# Side-chain changes in a nanobody designed against TsaE

The target is TsaE from Planctomycetia, a protein involved in making the tRNA modification threonylcarbamoyladenosine. The site centres on its N-terminal strand, flanked by a neighbouring strand and loop on one side and the C-terminal helix on the other. All structures here, and all gains, losses and neutral effects, are computed rather than measured.

Target sequence: MKYSTLIFESHSISDTLRFGRAFADALPEQAAVALHGTLGAGKTLLVQGMASALGIDPHTVTSPTFVICNEYIGRKTLIHADVYRLNDSDDFLAIGGAEWFQSNAITLIEWAEKIDDCLPLNLYTVTISQRSESARQILLESPCQGVTDAVSAAIMAS

Starting nanobody (VHH) sequence: QVQLVESGGGLVQTGGSLRLSCAASGRTFTTVADGWFRQAPGKEREFVSSILTDTGETFYANSVKGRFTISRDNAKNTVYLQMNSLKAEDTAVYYCAAARLFIVNDFNIGFYAYWGQGTQVTVSS

Co-folded model of the target and the binder:
């Protein structure tokens, strides 16, 4: 499996939203994404950018930490889940989480390491790290070079 | 505005060495990679070397591997290019550059948003 790595420095809310839009457009309609970052790093903001590209009102996008899973239907379906409150993969299977990966949807999972043995082989990983008050580093590890190429092209065009 | 300023260019004989420096002046800015590019007369600007800001991982064009070494002094906000075993083909204007976007093992010039003015390196036979 050939992985490619994209690193992007976001200096503003608009930069993070732009990355989200580019990523959602580049992803296939069925994709699994592990989303990492500390509280306040910009995970929900990135998902808001993804939603906007898909015709979903980004103001409806909220953190799934307490509800576990939010589903948004637009040009592509976006499932945003946080498995922090689950103990392990058995809990994930018990709530039907494995079916998300089989559905025609982009599934973003926070705390995905808790369900490592349930994750598909074609997994995208996005890590958002705080560099300063206004700056973030976004790291994309992709099993598909075409996705990283498309994301970079969209960012450079804007 | 952020400025990148190259220094250390000059005239050197084949087989000689030079060390280029690139200092970022004035403003704090955040980048993911620093790099060196070069442009010989009548040719397009080409990738020479880059270094990731966070990890220090380095990348080199095949034509300079084993002869050139990129490094970074974070305290001085300065990037260096040590050029050894210089050849006539290395004659060019050398530019330092900094990127906000980088794809590992992809040396696309379009990733580099910040550029210096260049320093001339001339290798005489």
């Amino acid at each position: 499996m050939k992985y490619s790595t994209l690193i992007f420095e976001s200096h503003s809310i608009s930069d993070t939203l732009r990355f989200g839009r580019a990523f959602a457009d580049a992803l296939p309609e069925q994709a699994a994404v592990a989303l990492h970052g500390t509280l306040g790093a910009g995970k929900t903001l990135l998902v808001q950018g993804m939603a906007s590209a898909l015709g979903i009102d980004p103001h409806t996008v909220t953190s799934p930490t307490f509800v576990i899973c939010n589903e948004y239907i637009g040009r592509k379906t976006l499932i945003h889940a946080d498995v922090y409150r689950l103990n392990d993969s058995d809990d994930f299977l018990a709530i039907g989480g494995a079916e998300w990966f089989q559905s025609n949807a982009i599934t973003l999972i926070e705390w995905a390491e808790k369900i490592d043995d349930c994750l598909p082989l074609n997994l995208y990983t996005v890590t958002i790290s705080q560099r300063s008050e206004s700056a973030r580093q976004i790291l994309l590890e992709s099993p598909c070079q075409g996705v990283t190429d498309a994301v970079s092209a969209a960012i450079m065009a804007s | 505005q952020v400025q990148l300023v190259e220094s250390g260019g000059g005239l050197v004989q084949t087989g000689g060495s030079l060390r280029l420096s690139c200092a970022a002046s004035g403003r704090t800015f955040t980048t993911v990679a620093d790099g060196w590019f070069r442009q010989a007369p009548g040719k397009e600007r080409e990738f020479v070397s880059s270094i990731l800001t966070d990890t220090g991982e380095t990348f080199y064009a095949n034509s300079v591997k084993g002869r050139f070494t990129i490094s970074r002094d974070n305290a001085k906000n300065t990037v260096y290019l040590q050029m050894n075993s210089l050849k006539a083909e290395d004659t060019a204007v050398y530019y330092c550059a900094a990127a906000r976007l980088f794809i590992v093992n992809d040396f696309n010039i379009g990733f580099y948003a910040y550029w210096g003015q260049g320093t001339q390196v001339t290798v005489s036979s």

Numbering is sequential along each chain and follows no antibody scheme. In the starting model, CDR3 residues R100, F102 and V104 form backbone hydrogen bonds with target E9, I7 and T5, pairing with the strand as in a β-sheet. Binder L101 and I103 pack between that strand and the helix, while CDR1 and CDR2 lie near target I7, E9, R131 and Q137. Each mutant is made from, and compared with, the best design so far, called the parent. All mutations are in the binder.

## The target strand and its flanks

The combination of L52G in CDR2 and V104L in CDR3 is likely a setback. Glycine gives up the packing of L52 on target I7. Leucine only grazes target T5, where V104 offers both packing and a backbone hydrogen bond, perhaps because β-branched valine suits a strand better. Binder T30 and F102 add contacts with target H11 and I7, but L101 loses target M156. Either mutation could be responsible, and neither is kept.

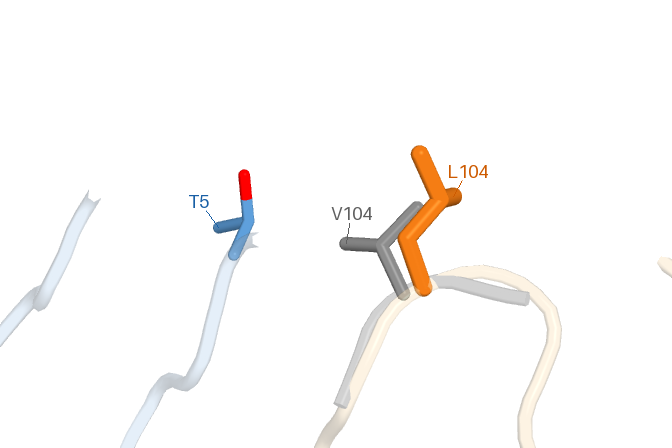
V104L beside target T5, with the old side chain in gray, the new one in orange and target residues in blue. The close-ups each come from a single predicted structure, whose polar contacts are dashed; the text counts only contacts that most of the models share.

For D106E in CDR3, predicted binding deteriorates sharply relative to the parent. D106 lies close to target D149, another acid, and the mutant cannot be placed on the target with confidence. The longer glutamate may bring the two negative charges closer, although no reliable structure confirms this. D106 stays.

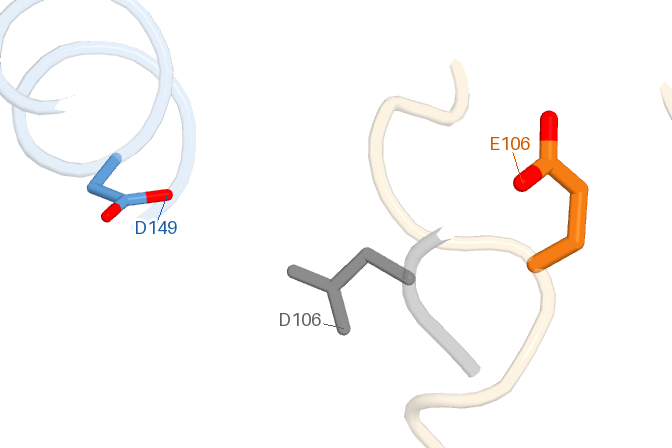
D106E laid onto the parent's pose, near target D149.

With T30S in CDR1, the predicted interface is about as good as the parent's. Serine retains the backbone hydrogen bond to target H11 but no longer packs on target E9. The threonine methyl group therefore seems to contribute little, and the parent is unchanged.

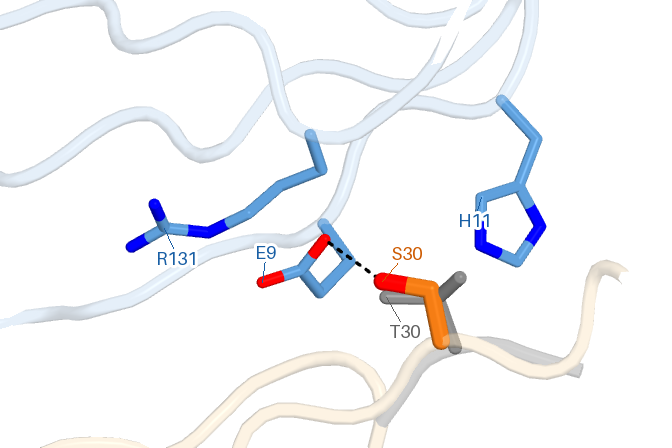
T30S with target E9, H11 and R131.

## CDR1 and CDR2 near target I7 and Q137

The predicted outcome of L52R is a gain in binding. Arginine packs on target I7 just as leucine does, which the aliphatic part of its long side chain allows. Its charged tip has no evident partner, so the contacts do not explain the gain. This mutant becomes the parent.

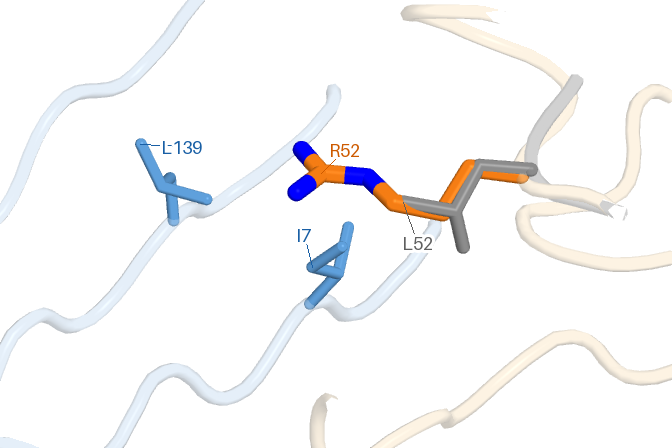
L52R with target I7 and L139.

E57R, in CDR2, is likely a major setback. Neither residue makes a lasting contact with the target, and the only other change, separation of binder D106 from target D149, ought to relieve repulsion. The contacts thus offer no explanation, though reversing a charge near the new R52 could disturb the loop. E57 is retained.

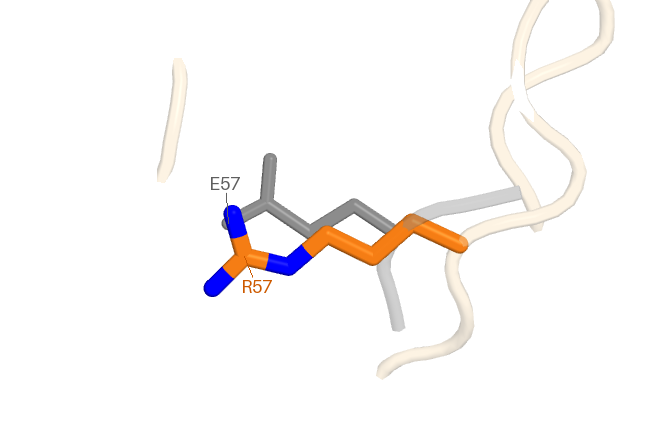
E57R, with no target residue close enough to be drawn.

For T30S together with V104D, predicted binding deteriorates. S30 keeps the hydrogen bond that T30 makes to target E9 in this parent and adds a backbone bond to target H11. D104 preserves the backbone pairing with target T5 but no longer packs on it. Binder F102 gains packing on target I7, while V32 and L101 lose target F8 and M156, respectively. Since T30S alone is neutral in the starting design, suspicion falls on the aspartate, a charged residue poorly suited to strands. Both mutations are dropped.

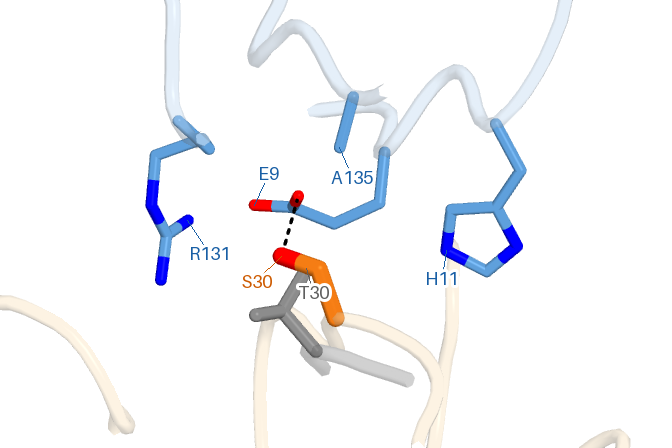
T30S with target E9, H11, R131 and A135.

With D54S in CDR2, the predicted interface is poorer than the parent's. D54 hydrogen-bonds to target Q137 and packs against it, whereas the shorter, uncharged serine scarcely reaches it. The carboxylate probably provides the reach and hydrogen-bond acceptors that this polar patch favors, and it stays.

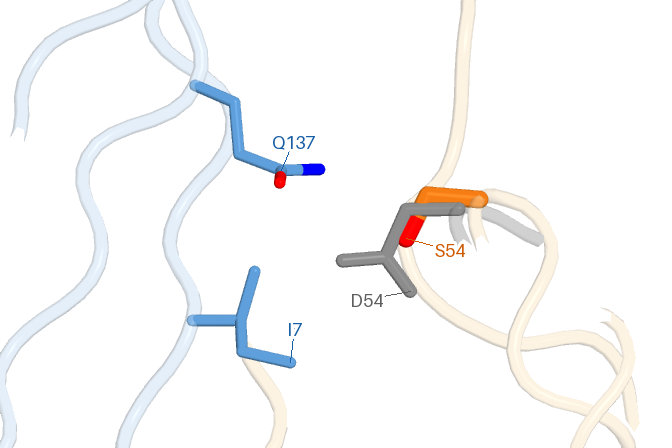
D54S with target I7 and Q137.

The predicted outcome of combining T30S and D54S is a loss of binding. S30 trades the hydrogen bond to target E9 for packing on it and a backbone bond to target H11. S54 again makes only marginal contact with target Q137. The result resembles that of D54S alone, suggesting that serine at 30 does not compensate, and the parent stands.

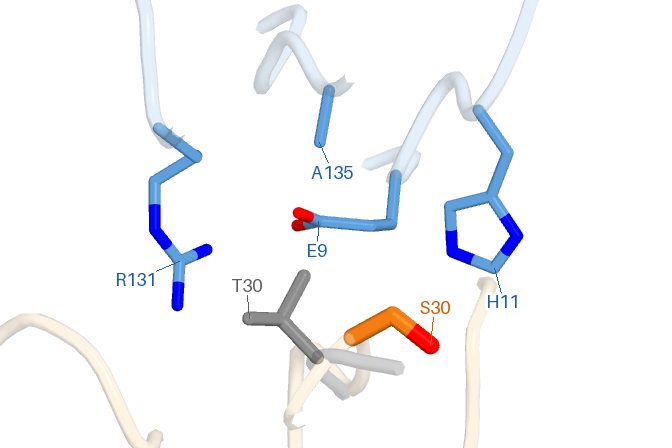
T30S, in the mutant also carrying D54S, with target E9, H11, R131 and A135.

R52N with D54F is likely a severe setback. No dependable pose emerges to compare with the parent's contacts, R52 on target I7 and D54 on target Q137. Asparagine offers little nonpolar surface, and phenylalanine replaces a hydrogen-bond acceptor with a bulky ring. Either could disrupt CDR2, and the pair is discarded.

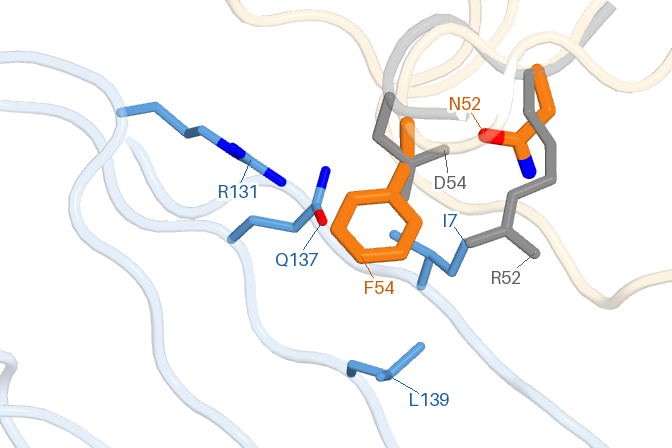
R52N and D54F with target I7, R131, Q137 and L139.

For V32A in CDR1 together with T53W in CDR2, predicted binding deteriorates greatly. In the parent, V32 packs across target I7, F8 and E9, and T53 just brushes target R131. The mutant's placement is uncertain. Alanine may remove useful packing or tryptophan may crowd the interface, but this mutant cannot distinguish the two. It is not carried forward.

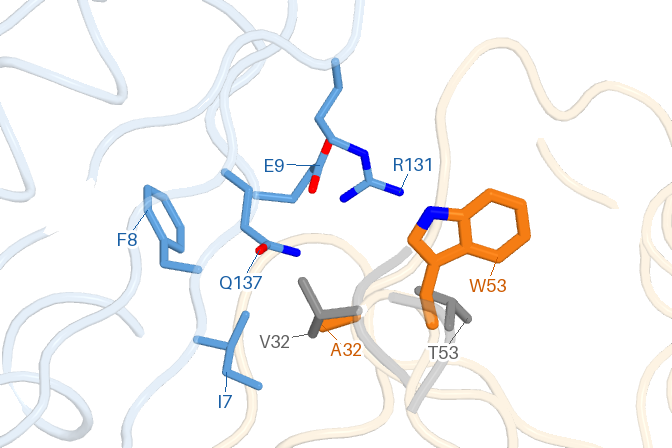
V32A and T53W laid onto the parent's pose, with target I7, F8, E9, R131 and Q137.

## The surface around target F8

With V32A and the CDR3 mutation R100Y, the predicted interface is better than the parent's. A32 packs only on target I7. Y100 keeps the backbone pairing with target E9 and packs on target F8. It gives up the arginine's additional hydrogen bond to E9, packing on target H11 and salt bridge with target D15, but also removes a positive charge near target R18. Binder T53 gains a hydrogen bond to target R131.

An uncharged ring may suit this mixed surface better than arginine, although neither mutation is tested alone. The tolerance of alanine here also points to T53W as the likelier problem in the preceding mutant. V32A and R100Y both enter the parent.

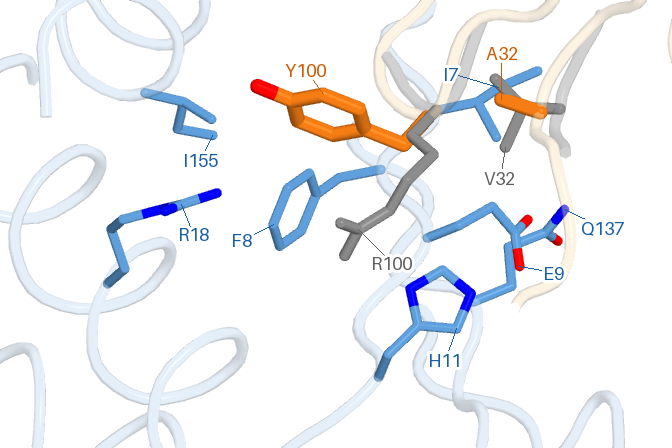
R100Y and V32A with target residues including I7, F8, E9, H11 and R18.

The predicted outcome of A32D with the CDR3 mutation F102L is a large loss of binding. Both positions meet target I7 in the parent, A32 through packing and F102 through backbone hydrogen bonding, and the mutant has no reliable pose. Aspartate would put a charge against a hydrophobic side chain and near target E9. Leucine could still form the backbone bond, but might support the loop differently. Their effects cannot be separated, and neither is kept.

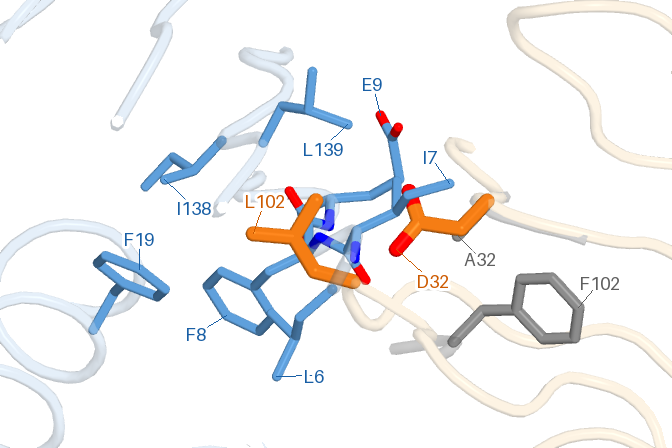
A32D and F102L laid onto the parent's pose, with target residues including L6, I7, F8 and E9.

A32R alone is likely a major setback. Alanine rests against target I7, while the arginine mutant yields no convincing complex. Together with the valine, alanine and aspartate variants, this suggests a confined site that prefers a small nonpolar residue. A32 remains.

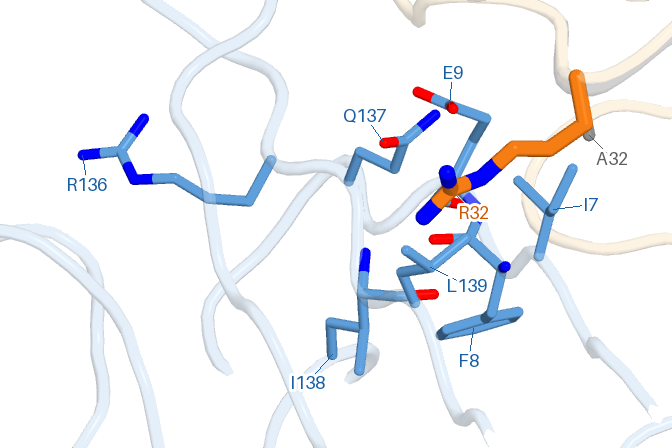
A32R laid onto the parent's pose, with target residues including I7, F8, E9 and Q137.

For Y100F, predicted binding persists essentially unchanged. Phenylalanine keeps the backbone pairing with target E9 but loses the packing on target F8. Neither that contact nor the tyrosine hydroxyl appears essential. The parent keeps Y100.

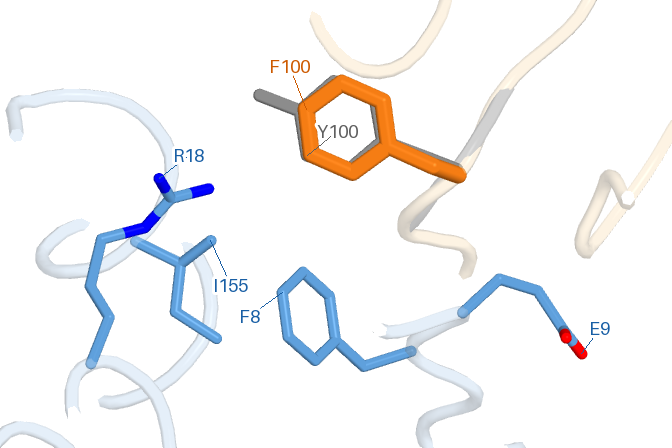
Y100F with target F8, E9, R18 and I155.

## CDR3 against the C-terminal helix

With R52V in CDR2 and I103V in CDR3, the predicted interface is better than the parent's. V103 packs on target L6 and T148 as isoleucine does, and V52 has only slight contact with target I7. Binder D54 gains a salt bridge with target R131, though it also approaches the like-charged target E9. Y100 shifts its packing from target F8 to E9, and binder T30 and T53 lose hydrogen bonds to target H11 and R131. The smaller side chains may let the loops settle differently, but neither can be credited alone. Both are carried forward.

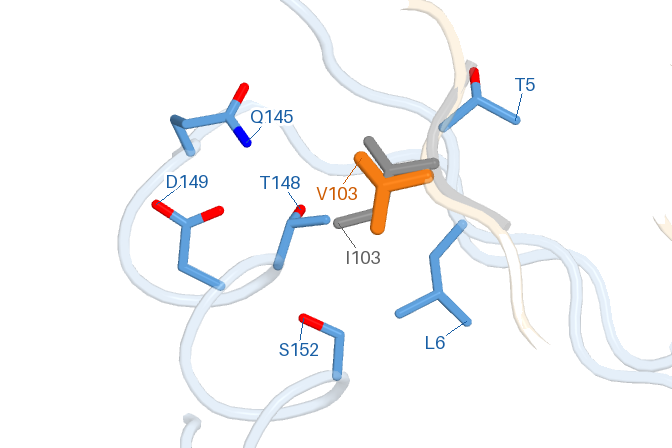
I103V with target residues including L6, T148, D149 and S152.

The predicted outcome of G110L in CDR3 is no real change in binding. Glycine and leucine alike only skim target M156, so the added hydrophobic bulk apparently finds little to pack against. G110 is retained.

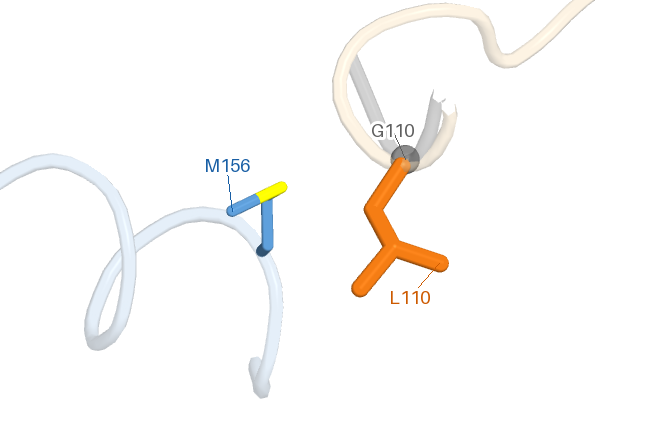
G110L beside target M156.

## The resulting complex

The best design carries V32A, L52V, R100Y and I103V. Its interface is modelled with confidence, and it is predicted to bind far better than the starting nanobody.

Final sequence: QVQLVESGGGLVQTGGSLRLSCAASGRTFTTAADGWFRQAPGKEREFVSSIVTDTGETFYANSVKGRFTISRDNAKNTVYLQMNSLKAEDTAVYYCAAAYLFVVNDFNIGFYAYWGQGTQVTVSS

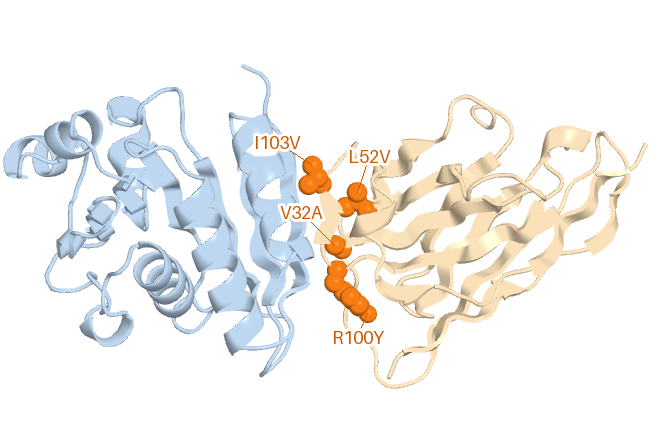
The final complex, with the target in pale blue, the binder in pale orange and side chains that differ from the start as orange spheres.

## What TsaE wants from a binder

The predictions favor a CDR3 that pairs through its backbone with the target strand, joining binder positions 100, 102 and 104 to target E9, I7 and T5. Tyrosine and phenylalanine serve about equally at 100, and the favored designs all keep F102 and V104. Nonpolar side chains fill the space between strand and helix, with L101 on target L6, F8, S152 and I155, and V103 on target L6 and T148. Binder F111 covers target M156, though neither it nor L101 is varied here.

On the other flank, the models favor a small nonpolar residue at 32 against target I7, and aspartate at 54 facing target Q137 and R131. Position 52 accepts side chains as different as arginine and valine, while the changes tried at 30 and 110 matter little on their own.

The predictions argue against arginine at 32 or 57, serine at 54 and glutamate at 106 beside target D149. With less certainty, because they appear only in double mutants, they also disfavor aspartate at 32, glycine or asparagine at 52, bulky aromatics at 53 or 54, leucine at 102, and leucine or aspartate at 104.